# Mutating an antibody against a DUF3551 protein

The antibody Fv studied here covers a patch of helices and loops on a DUF3551 domain-containing protein from Azonexaceae. Its light chain faces a helical surface bearing arginine and lysine, with a glutamate on a loop nearby. Its heavy chain meets tyrosine rings and exposed backbone.

Target sequence: MTATILLAAASCLMITNPDQRAYCKALESGRQTDCTAIADYALRTRCKAELGGEPANCYTISDTEQRALCLAKAK

Starting antibody: VH: EVQLVESGGGLVQPGGSLRLSCAASGFTISDSTMSWVRQAPGKGLEWVSLIIVGGDITYYADSVKGRFTISRDNSKNTLYLQMNSLRAEDTAVYYCARSFTDSGGRFSIVWGQGTLVTVSS VL: DIQMTQSPSSLSASVGDRVTITCQASQDIDDDLNWYQQKPGKAPKLLIYDASRLQTGVPSRFSGSGSGTDFTFTISSLQPEDIATYYCQQFNVKTQTFGQGTKVEIK

Predicted starting complex, target first:
């Protein structure tokens, strides 16, 4: 029970923010299609770019910091 | 309040050149990724070119590579499309478009009303 | 280049009818697909981005679904102001492409 709770603390299921939880799950699975659960456009676009999606799509993100993160994480 | 106004279209002979302008108001043109999209009479939409937010990186459709150049002049808040070696198949209404993320974290795109280019002998 | 094939090329329906348009990509494009409405003589208008996300101010009768290669655009109850040509667009690669369009008319 206690060990299971500690292992679950590293689990995506422990994340309360829905977008951050979806992002965590997508990185865990490695599937770009799991990024579709992310509501925020900038985070969804970064998720896709990080998992092999088109890096040029990062340039549609208006926020300078979020765009820079998208480009830095792109593969 | 955001507006894009294309100009510079007209009649030109094959092999000729034309420069299209897209005057932007209500935003700073370098703060958004800007595109050109064209539509031949009675036909569908065709992406032409893109210039990224804040930089000079450009992408082109294969049909226009080497002939068209997208650029912007930040001091005039204006996007350009320099079209050289024009062909009959370049006849179209040319739209400029702004791609951005709004304050609600949603993707958005704003279009101009277009300018007609006719390439005919 | 990624080819986008829309079906049907045109359709005619009555006010209140459910209208369905499909778009098929020549390769997996994830959900990197937009839907546009274009009325005669006007610039296109974005209705749906990322296959299923409704643009601000777009009526809820419009919806989109799909991922991979097969995408569906639906008008749940056709209105007179929905007369237009509808286009899908992929942005999965740098060289973006549009479907050929679907013209929607009222009977």
């Amino acid at each position: 029970m206690t060990a299971t709770i500690l292992l679950a603390a590293a689990s995506c299921l422990m994340i309360t923010n829905p977008d951050q939880r979806a992002y965590c799950k997508a990185l865990e699975s490695g599937r770009q299609t799991d990024c579709t659960a992310i509501a925020d456009y900038a985070l969804r676009t970064r998720c896709k770019a990080e998992l092999g999606g088109e890096p040029a799509n990062c340039y549609t993100i208006s926020d300078t910091e979020q765009r820079a993160l998208c480009l830095a994480k792109a593969k | 309040e955001v507006q894009l106004v294309e100009s510079g279209g007209g009649l030109v002979q094959p092999g000729g050149s034309l420069r299209l302008s897209c005057a932007a108001s209500g935003f700073t043109i370098s703060d958004s990724t800007m595109s050109w999209v064209r539509q031949a009479p009675g036909k569908g939409l065709e992406w032409v070119s893109l210039i990224i937010v804040g930089g000079d990186i450009t992408y082109y459709a294969d049909s226009v590579k080497g002939r068209f150049t997208i650029s912007r002049d930040n001091s005039k808040n204006t996007l350009y499309l320099q079209m050289n070696s024009l062909r009959a198949e370049d006849t179209a209404v040319y739209y400029c478009a702004r791609s951005f993320t709004d304050s609600g974290g949603r993707f958005s795109i704003v279009w101009g009303q277009g300018t007609l280019v006719t390439v005919s002998s | 280049d990624i080819q986008m094939t829309q079906s049907p090329s045109s359709l005619s329906a009555s006010v209140g009818d459910r209208v369905t348009i499909t778009c098929q990509a020549s390769q997996d494009i994830d959900d990197d697909l937009n839907w546009y409405q274009q009325k005669p003589g006007k610039a296109p208008k974005l209705l749906i981005y990322d296959a299923s996300r409704l643009q601000t101010g777009v009526p809820s009768r419009f919806s989109g679904s799909g991922s991979g290669t097969d995408f569906t655009f639906t008008i749940s109850s056709l209105q007179p102001e929905d007369i237009a040509t509808y286009y899908c667009q992929q942005f999965n690669v740098k060289t973006q492409t549009f479907g050929q369009g679907t013209k929607v008319e009222i009977k």

All structures and effects come from a model that predicts the complex and scores its interface, and none is confirmed by experiment. Each design is compared with the reference, the best design so far. Residues are numbered sequentially along each chain.

## Heavy T101A/F107S and light V93F

Heavy T101A/F107S with light V93F brings a large predicted loss. In the reference, heavy Thr101 hydrogen-bonds to the backbone of target Thr60 and Ser62, while heavy Phe107 lies against target Tyr41 and Thr60. Light Val93 only grazes target Glu54. The mutant cannot be placed reliably. Removing the hydroxyl or the ring could be responsible, but their effects cannot be separated here.

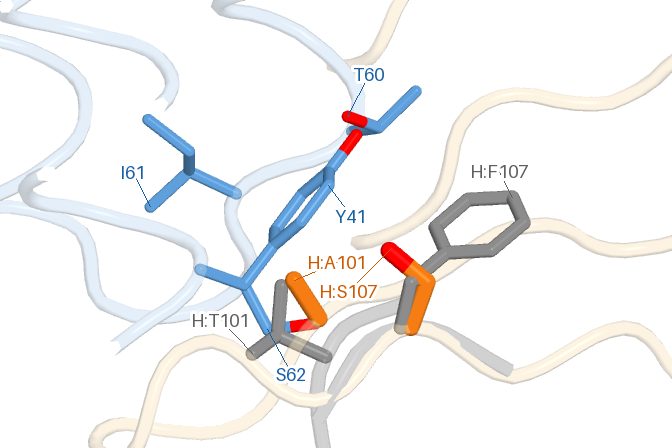
Heavy T101A/F107S is overlaid on the reference pose by target Tyr41, Thr60, Ile61 and Ser62, with old side chains gray, new ones orange and target residues blue. Each close-up shows one of several predicted models, with close polar atoms joined by dashes; the discussion ignores those that don't recur across predictions.

## Heavy T101V

With heavy T101V alone, predicted affinity falls steeply, and no dependable pose emerges. Valine is about the size of threonine but has a methyl in place of the hydroxyl. The comparison suggests that hydrogen bonding to the target backbone matters here, and that filling the space is not enough.

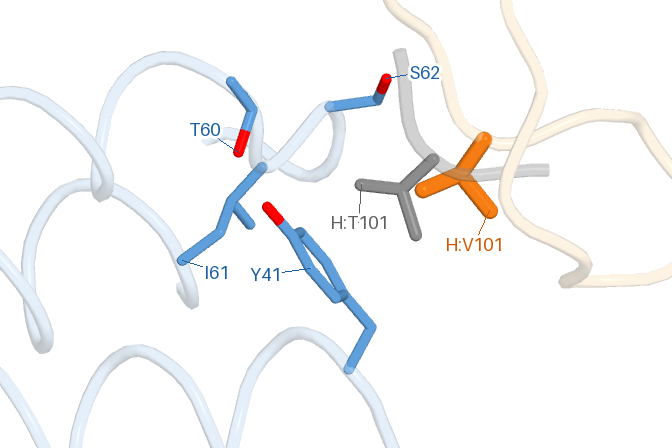
Heavy T101V is overlaid on the reference pose beside target Tyr41, Thr60 and Ser62.

## Heavy I29V and light R53Y

Heavy I29V with light R53Y outperforms the start in silico and becomes the reference. Light Arg53 sits close to target Arg44, another positive charge. Tyrosine removes that pairing, keeps the hydrogen bonds to the backbone of target Thr36 and Ile38, and rests against Ala39 and Arg44. Light Asp31 also gains a hydrogen bond to target Thr36. Heavy position 29 makes no stable contact either way, so relief of repulsion is the likelier, though unisolated, cause.

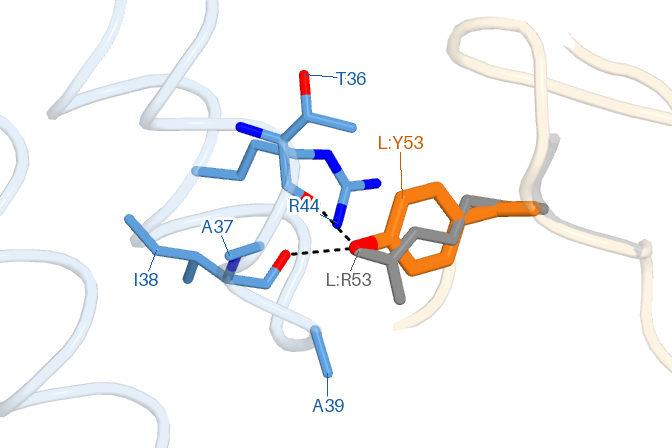
Light R53Y is shown with target Thr36, Ile38, Ala39 and Arg44.

## Heavy T101G/G105E and light D31K

The design with heavy T101G/G105E and light D31K is far inferior by the score, and its placement is uncertain. Each mutation carries a plausible cost. Heavy Thr101 loses its hydroxyl, and glutamate may crowd the backbone hydrogen bond between heavy Gly105 and target Tyr41. Light Asp31, which forms a salt bridge with target Lys48, has its charge reversed.

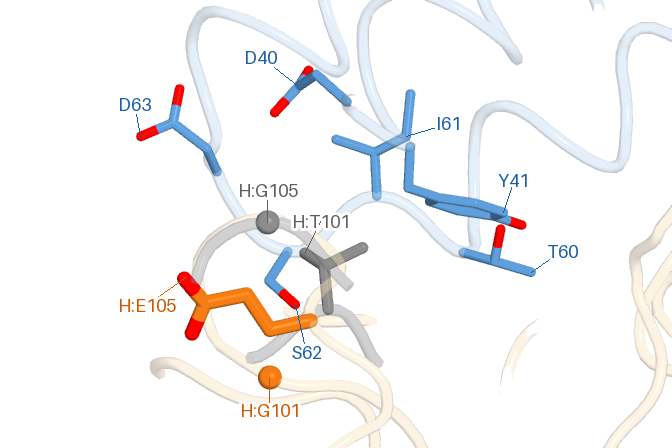
Heavy T101G/G105E appears with target Asp40, Tyr41, Thr60 and Ser62.

## Heavy F107Y and light D50Q/Y53H

Combining heavy F107Y with light D50Q/Y53H gives a design predicted to bind much more weakly. Heavy Tyr107 keeps the phenylalanine's contacts. Light Gln50 hydrogen-bonds to target Arg44 but lacks the aspartate's salt bridges to Arg44 and Lys48. Light His53 still touches target Arg44 while losing the tyrosine's bonds to the backbone. The contacts thus point tentatively to the light-chain mutations.

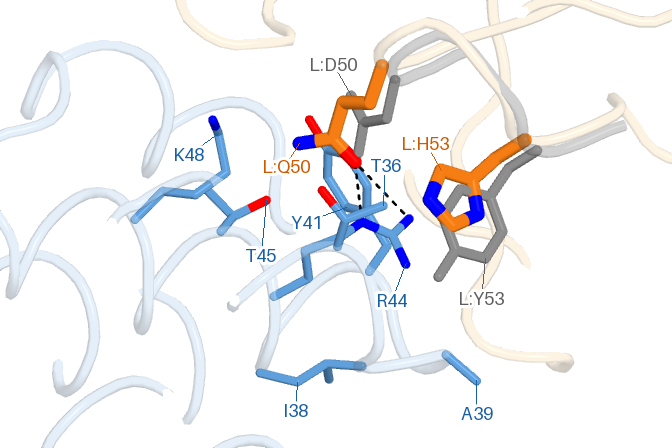
Light D50Q/Y53H is drawn with target Thr36, Tyr41, Arg44 and Lys48.

## Light D30N/D32N/Y53F

Predicted affinity rises with light D30N/D32N/Y53F, and all three mutations are carried forward. Light Asn30 adds a hydrogen bond to target Gln32. Light Asn32 trades a salt bridge with target Lys48 for hydrogen bonds to that lysine and to target Gln32. Light Phe53 gives up the tyrosine's hydrogen bonds and leans on target Thr36 and Arg44. The new amide bonds may outweigh these losses, but no single mutation can take the credit.

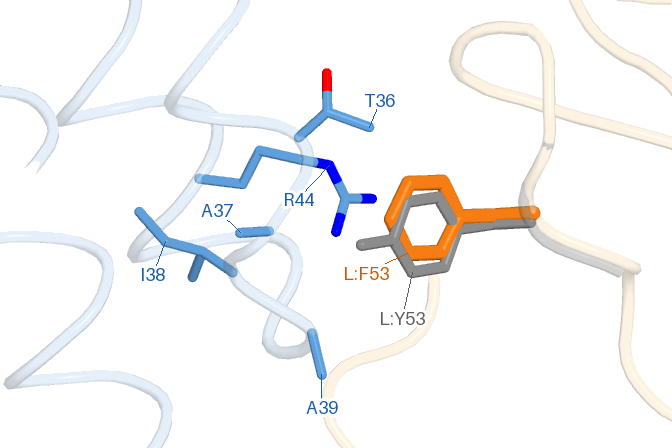
Light Y53F is shown among target Thr36, Ile38, Ala39 and Arg44.

## Heavy I57F/Y59H

Heavy I57F/Y59H leaves predicted affinity about level, so the reference stays. Heavy Ile57 skims target Tyr59, and heavy Tyr59 rests on target Ala56. Neither replacement holds a lasting contact, which suggests that these positions contribute little.

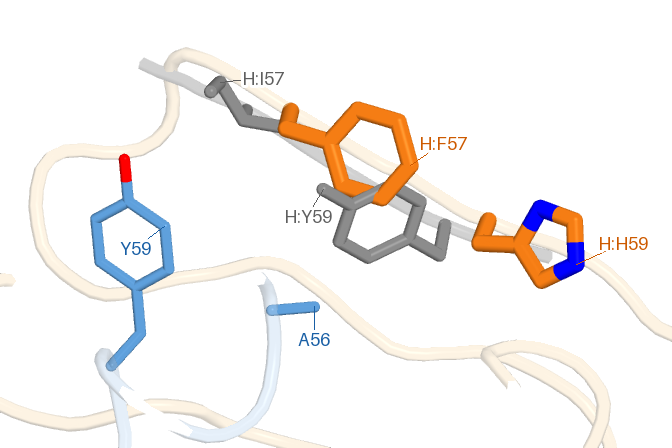
Heavy I57F/Y59H appears with target Ala56 and Tyr59.

## Heavy I57L

On its own, heavy I57L scores much like the reference and is not kept. Leucine brushes target Tyr59 as lightly as isoleucine does. Moving a side-chain branch seems to matter little at so marginal a contact.

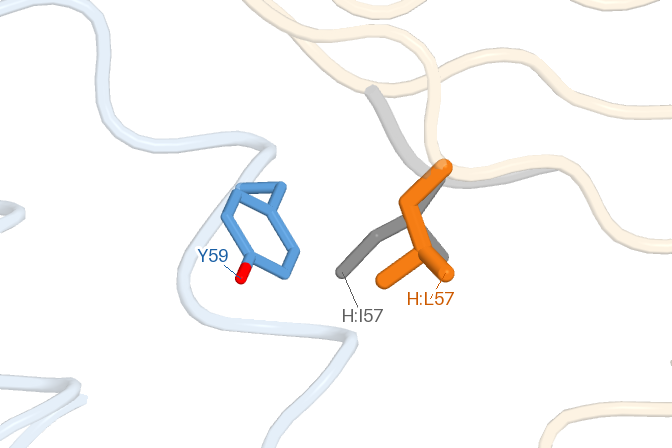
Heavy I57L is drawn beside target Tyr59.

## Heavy V53W and light N32S/N92S

Heavy V53W with light N32S/N92S underperforms in silico. Heavy Trp53 keeps the valine's contact with target Tyr59 but loses Arg67. Light Ser32, shorter than asparagine, no longer hydrogen-bonds to target Gln32 or Lys48, and light position 92 stays marginal. The backbone bond from heavy Gly105 to target Tyr41 also disappears. New contacts elsewhere apparently fail to compensate.

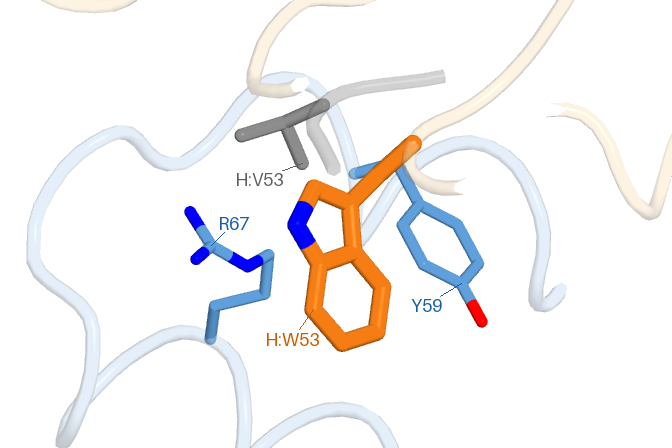
Heavy V53W is shown with target Tyr59 and Arg67.

## Heavy T33R

The single mutation heavy T33R causes a large predicted loss. Heavy Thr33 hydrogen-bonds to the backbone of target Tyr59, which requires a close approach. A long, charged arginine probably does not fit there, although the model offers no trustworthy complex to confirm this.

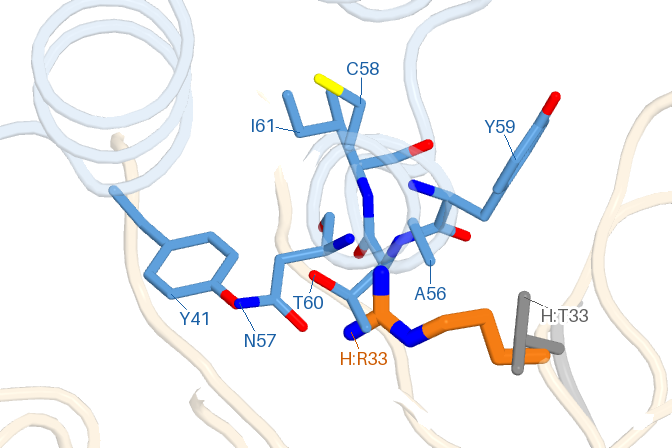
Heavy T33R is overlaid on the reference pose near target Asn57, Tyr59 and Thr60.

## Heavy Y59H/T101N and light V93K

With heavy Y59H/T101N and light V93K, predicted affinity falls. Heavy Asn101 still bonds to the target backbone, at Thr60 and Ser62, which may explain why this loss is milder than those involving alanine, valine or glycine. Heavy His59 and light Lys93 make no lasting contact. Light Lys94 loses its salt bridge to target Glu54, and light Asp31 its bond to target Thr36, so the cost may lie partly there.

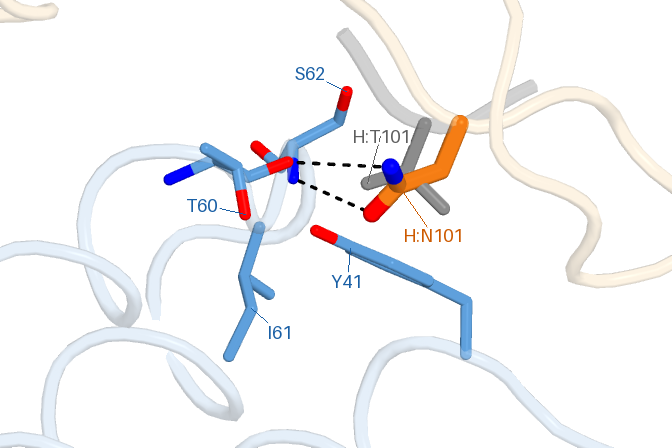
Heavy T101N appears with target Tyr41, Thr60, Ile61 and Ser62.

## Heavy F107M and light D50Y/F53Y

Heavy F107M with light D50Y/F53Y underperforms by a wide margin in silico and yields no reliable pose. Tyrosine at light position 53 is tolerated in an earlier reference, so suspicion falls on the other mutations. Light D50Y removes the charge that pairs with target Arg44 and Lys48, and heavy F107M removes the ring beside target Tyr41.

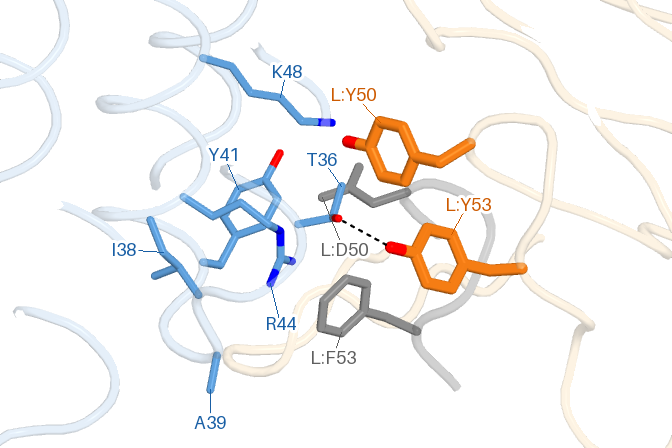
Light D50Y/F53Y is drawn with target Thr36, Tyr41, Arg44 and Lys48.

## Light S52H/F53K

Light S52H/F53K is inferior by the score. Light His52 makes fuller contact with target Thr36 than serine does, and light Lys53 bonds to that residue's backbone. However, the lysine puts a positive charge back beside target Arg44. As with the starting arginine, repulsion plausibly costs more than hydrogen bonding returns.

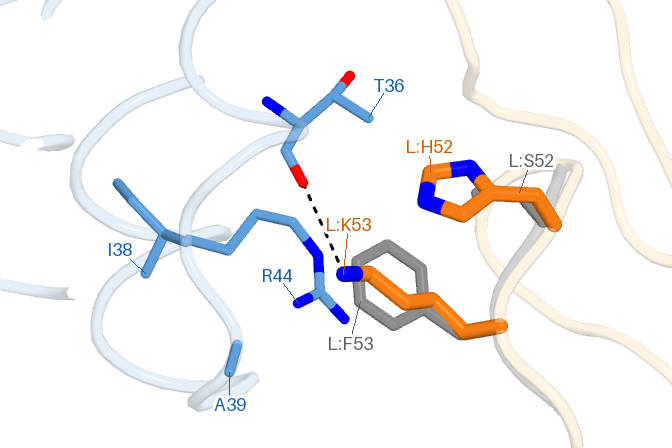
Light S52H/F53K is shown with target Thr36, Ile38, Ala39 and Arg44.

## Heavy I52L and light N32F/D50N

A design carrying heavy I52L and light N32F/D50N is predicted to bind more weakly. Heavy Leu52 preserves the contact with target Tyr59. Light Phe32 lies against target Lys48 and Asn57 without the asparagine's hydrogen bonds. Light Asn50 resembles aspartate in shape but cannot form its salt bridges. Although light Asp31 picks up a bridge to target Arg44, the result again fits a need for negative charge at light position 50.

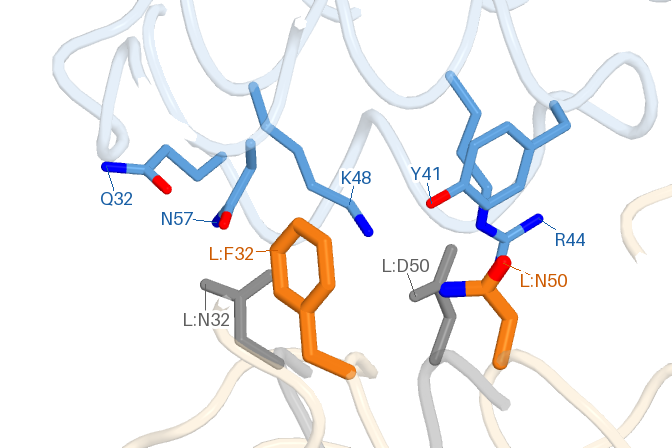
Light N32F/D50N appears with target Gln32, Arg44, Lys48 and Asn57.

## Heavy V53Y and light N32Y

Heavy V53Y with light N32Y roughly ties in silico, leaving the reference in place. Heavy Tyr53 loses contact with target Tyr59 but hydrogen-bonds to Arg67. Light Tyr32 exchanges hydrogen bonds for packing against target Lys48. Other contacts shift in both directions, so gains and losses may cancel.

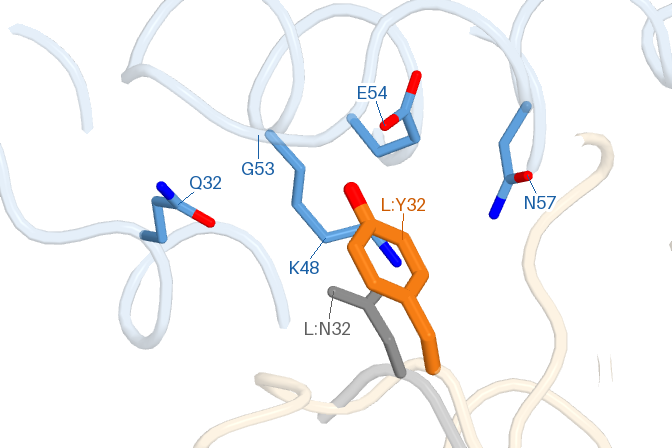
Light N32Y is drawn with target Gln32, Lys48, Glu54 and Asn57.

## Heavy S99I

Heavy S99I gives a predicted gain and becomes the reference. Serine scarcely reaches target Thr60, whereas the larger, nonpolar isoleucine fits against it. Light Phe91 also settles onto that threonine, though it loses its backbone bond to target Asn57, and light Asn92 closes on target Glu54. As the only mutation, S99I earns the credit, probably through better burial of target Thr60.

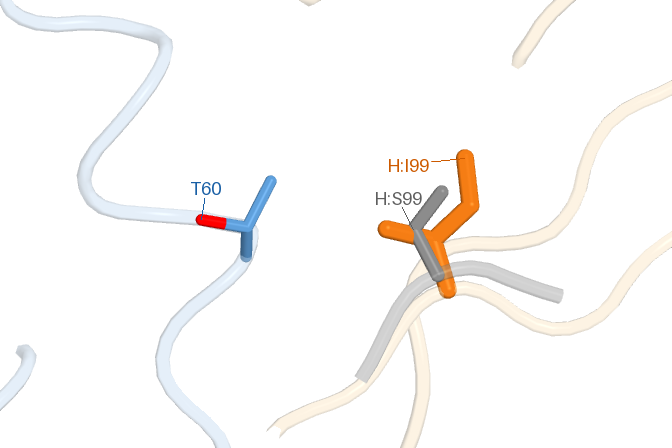
Heavy S99I is shown beside target Thr60.

## Heavy I99L/F107L

Predicted affinity hardly moves with heavy I99L/F107L, and neither mutation is kept. Heavy Leu99 only brushes target Thr60, while heavy Leu107 retains target Tyr41 and loses Thr60. Thinner packing would suggest a loss, so the contacts do not explain this result.

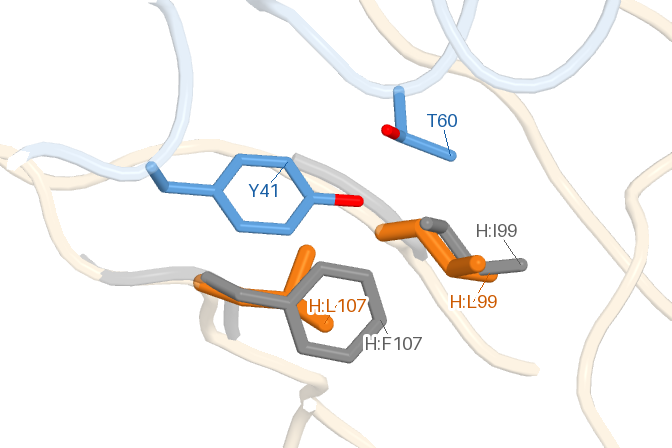
Heavy I99L/F107L appears with target Tyr41 and Thr60.

## Heavy F107L and light N92H

Pairing heavy F107L with light N92H produces a predicted loss. Heavy Leu107 again misses target Thr60, and light His92 has less contact with target Glu54 than asparagine does. Light Phe91 leaves target Thr60 while regaining its bond to Asn57, and light Val93 loses its contact with target Ala56 and its bond to Asn57. Since F107L is tolerated alongside I99L, the histidine or the combination may be responsible.

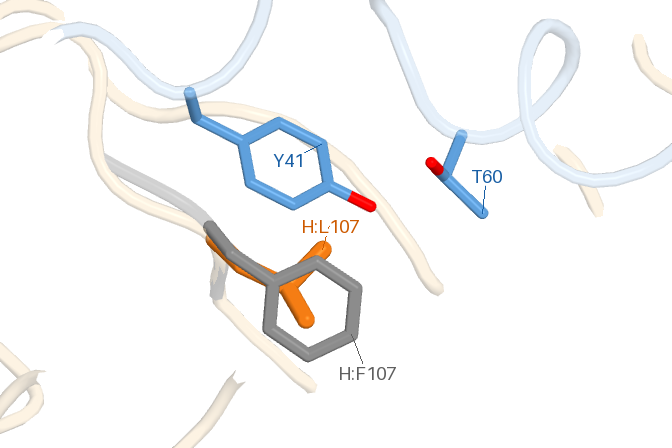
Heavy F107L is drawn with target Tyr41 and Thr60.

## The final design

The best design carries heavy I29V/S99I and light D30N/D32N/R53F. It is predicted to bind far more tightly than the start, and its interface is modelled with confidence.

Final antibody: VH: EVQLVESGGGLVQPGGSLRLSCAASGFTVSDSTMSWVRQAPGKGLEWVSLIIVGGDITYYADSVKGRFTISRDNSKNTLYLQMNSLRAEDTAVYYCARIFTDSGGRFSIVWGQGTLVTVSS VL: DIQMTQSPSSLSASVGDRVTITCQASQDINDNLNWYQQKPGKAPKLLIYDASFLQTGVPSRFSGSGSGTDFTFTISSLQPEDIATYYCQQFNVKTQTFGQGTKVEIK

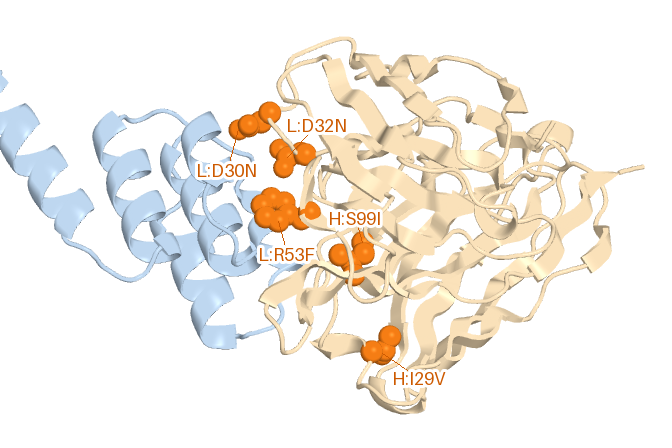
The whole final complex shows the target in pale blue, the antibody in pale orange and side chains that differ from the start as orange spheres.

## What this target wants from a binder

On the heavy chain, the predictions favor small hydrogen-bonding side chains facing the target backbone: Thr101 at target Ser62 and Thr33 at target Tyr59. Around them they favor nonpolar packing, with heavy Ile99 and light Phe91 on target Thr60, heavy Phe107 on target Tyr41 and Thr60, and heavy Ile52 and Val53 on target Tyr59. Heavy Gly105 adds a backbone bond to target Tyr41.

On the light chain, they favor the acids Asp50 and Asp31 opposite the target's Arg44 and Lys48 patch, and an uncharged aromatic ring at position 53. Neutral amides suit light positions 30 and 32, while light Lys94 complements target Glu54.

The predictions argue most directly against valine at heavy position 101 and arginine at heavy position 33, each tested alone. Evidence from combined mutations also discourages removing the acid at light position 50, reversing the charge at light position 31, or placing a positive charge at light position 53. The mutations tried at heavy positions 57 and 59 offer no predicted benefit.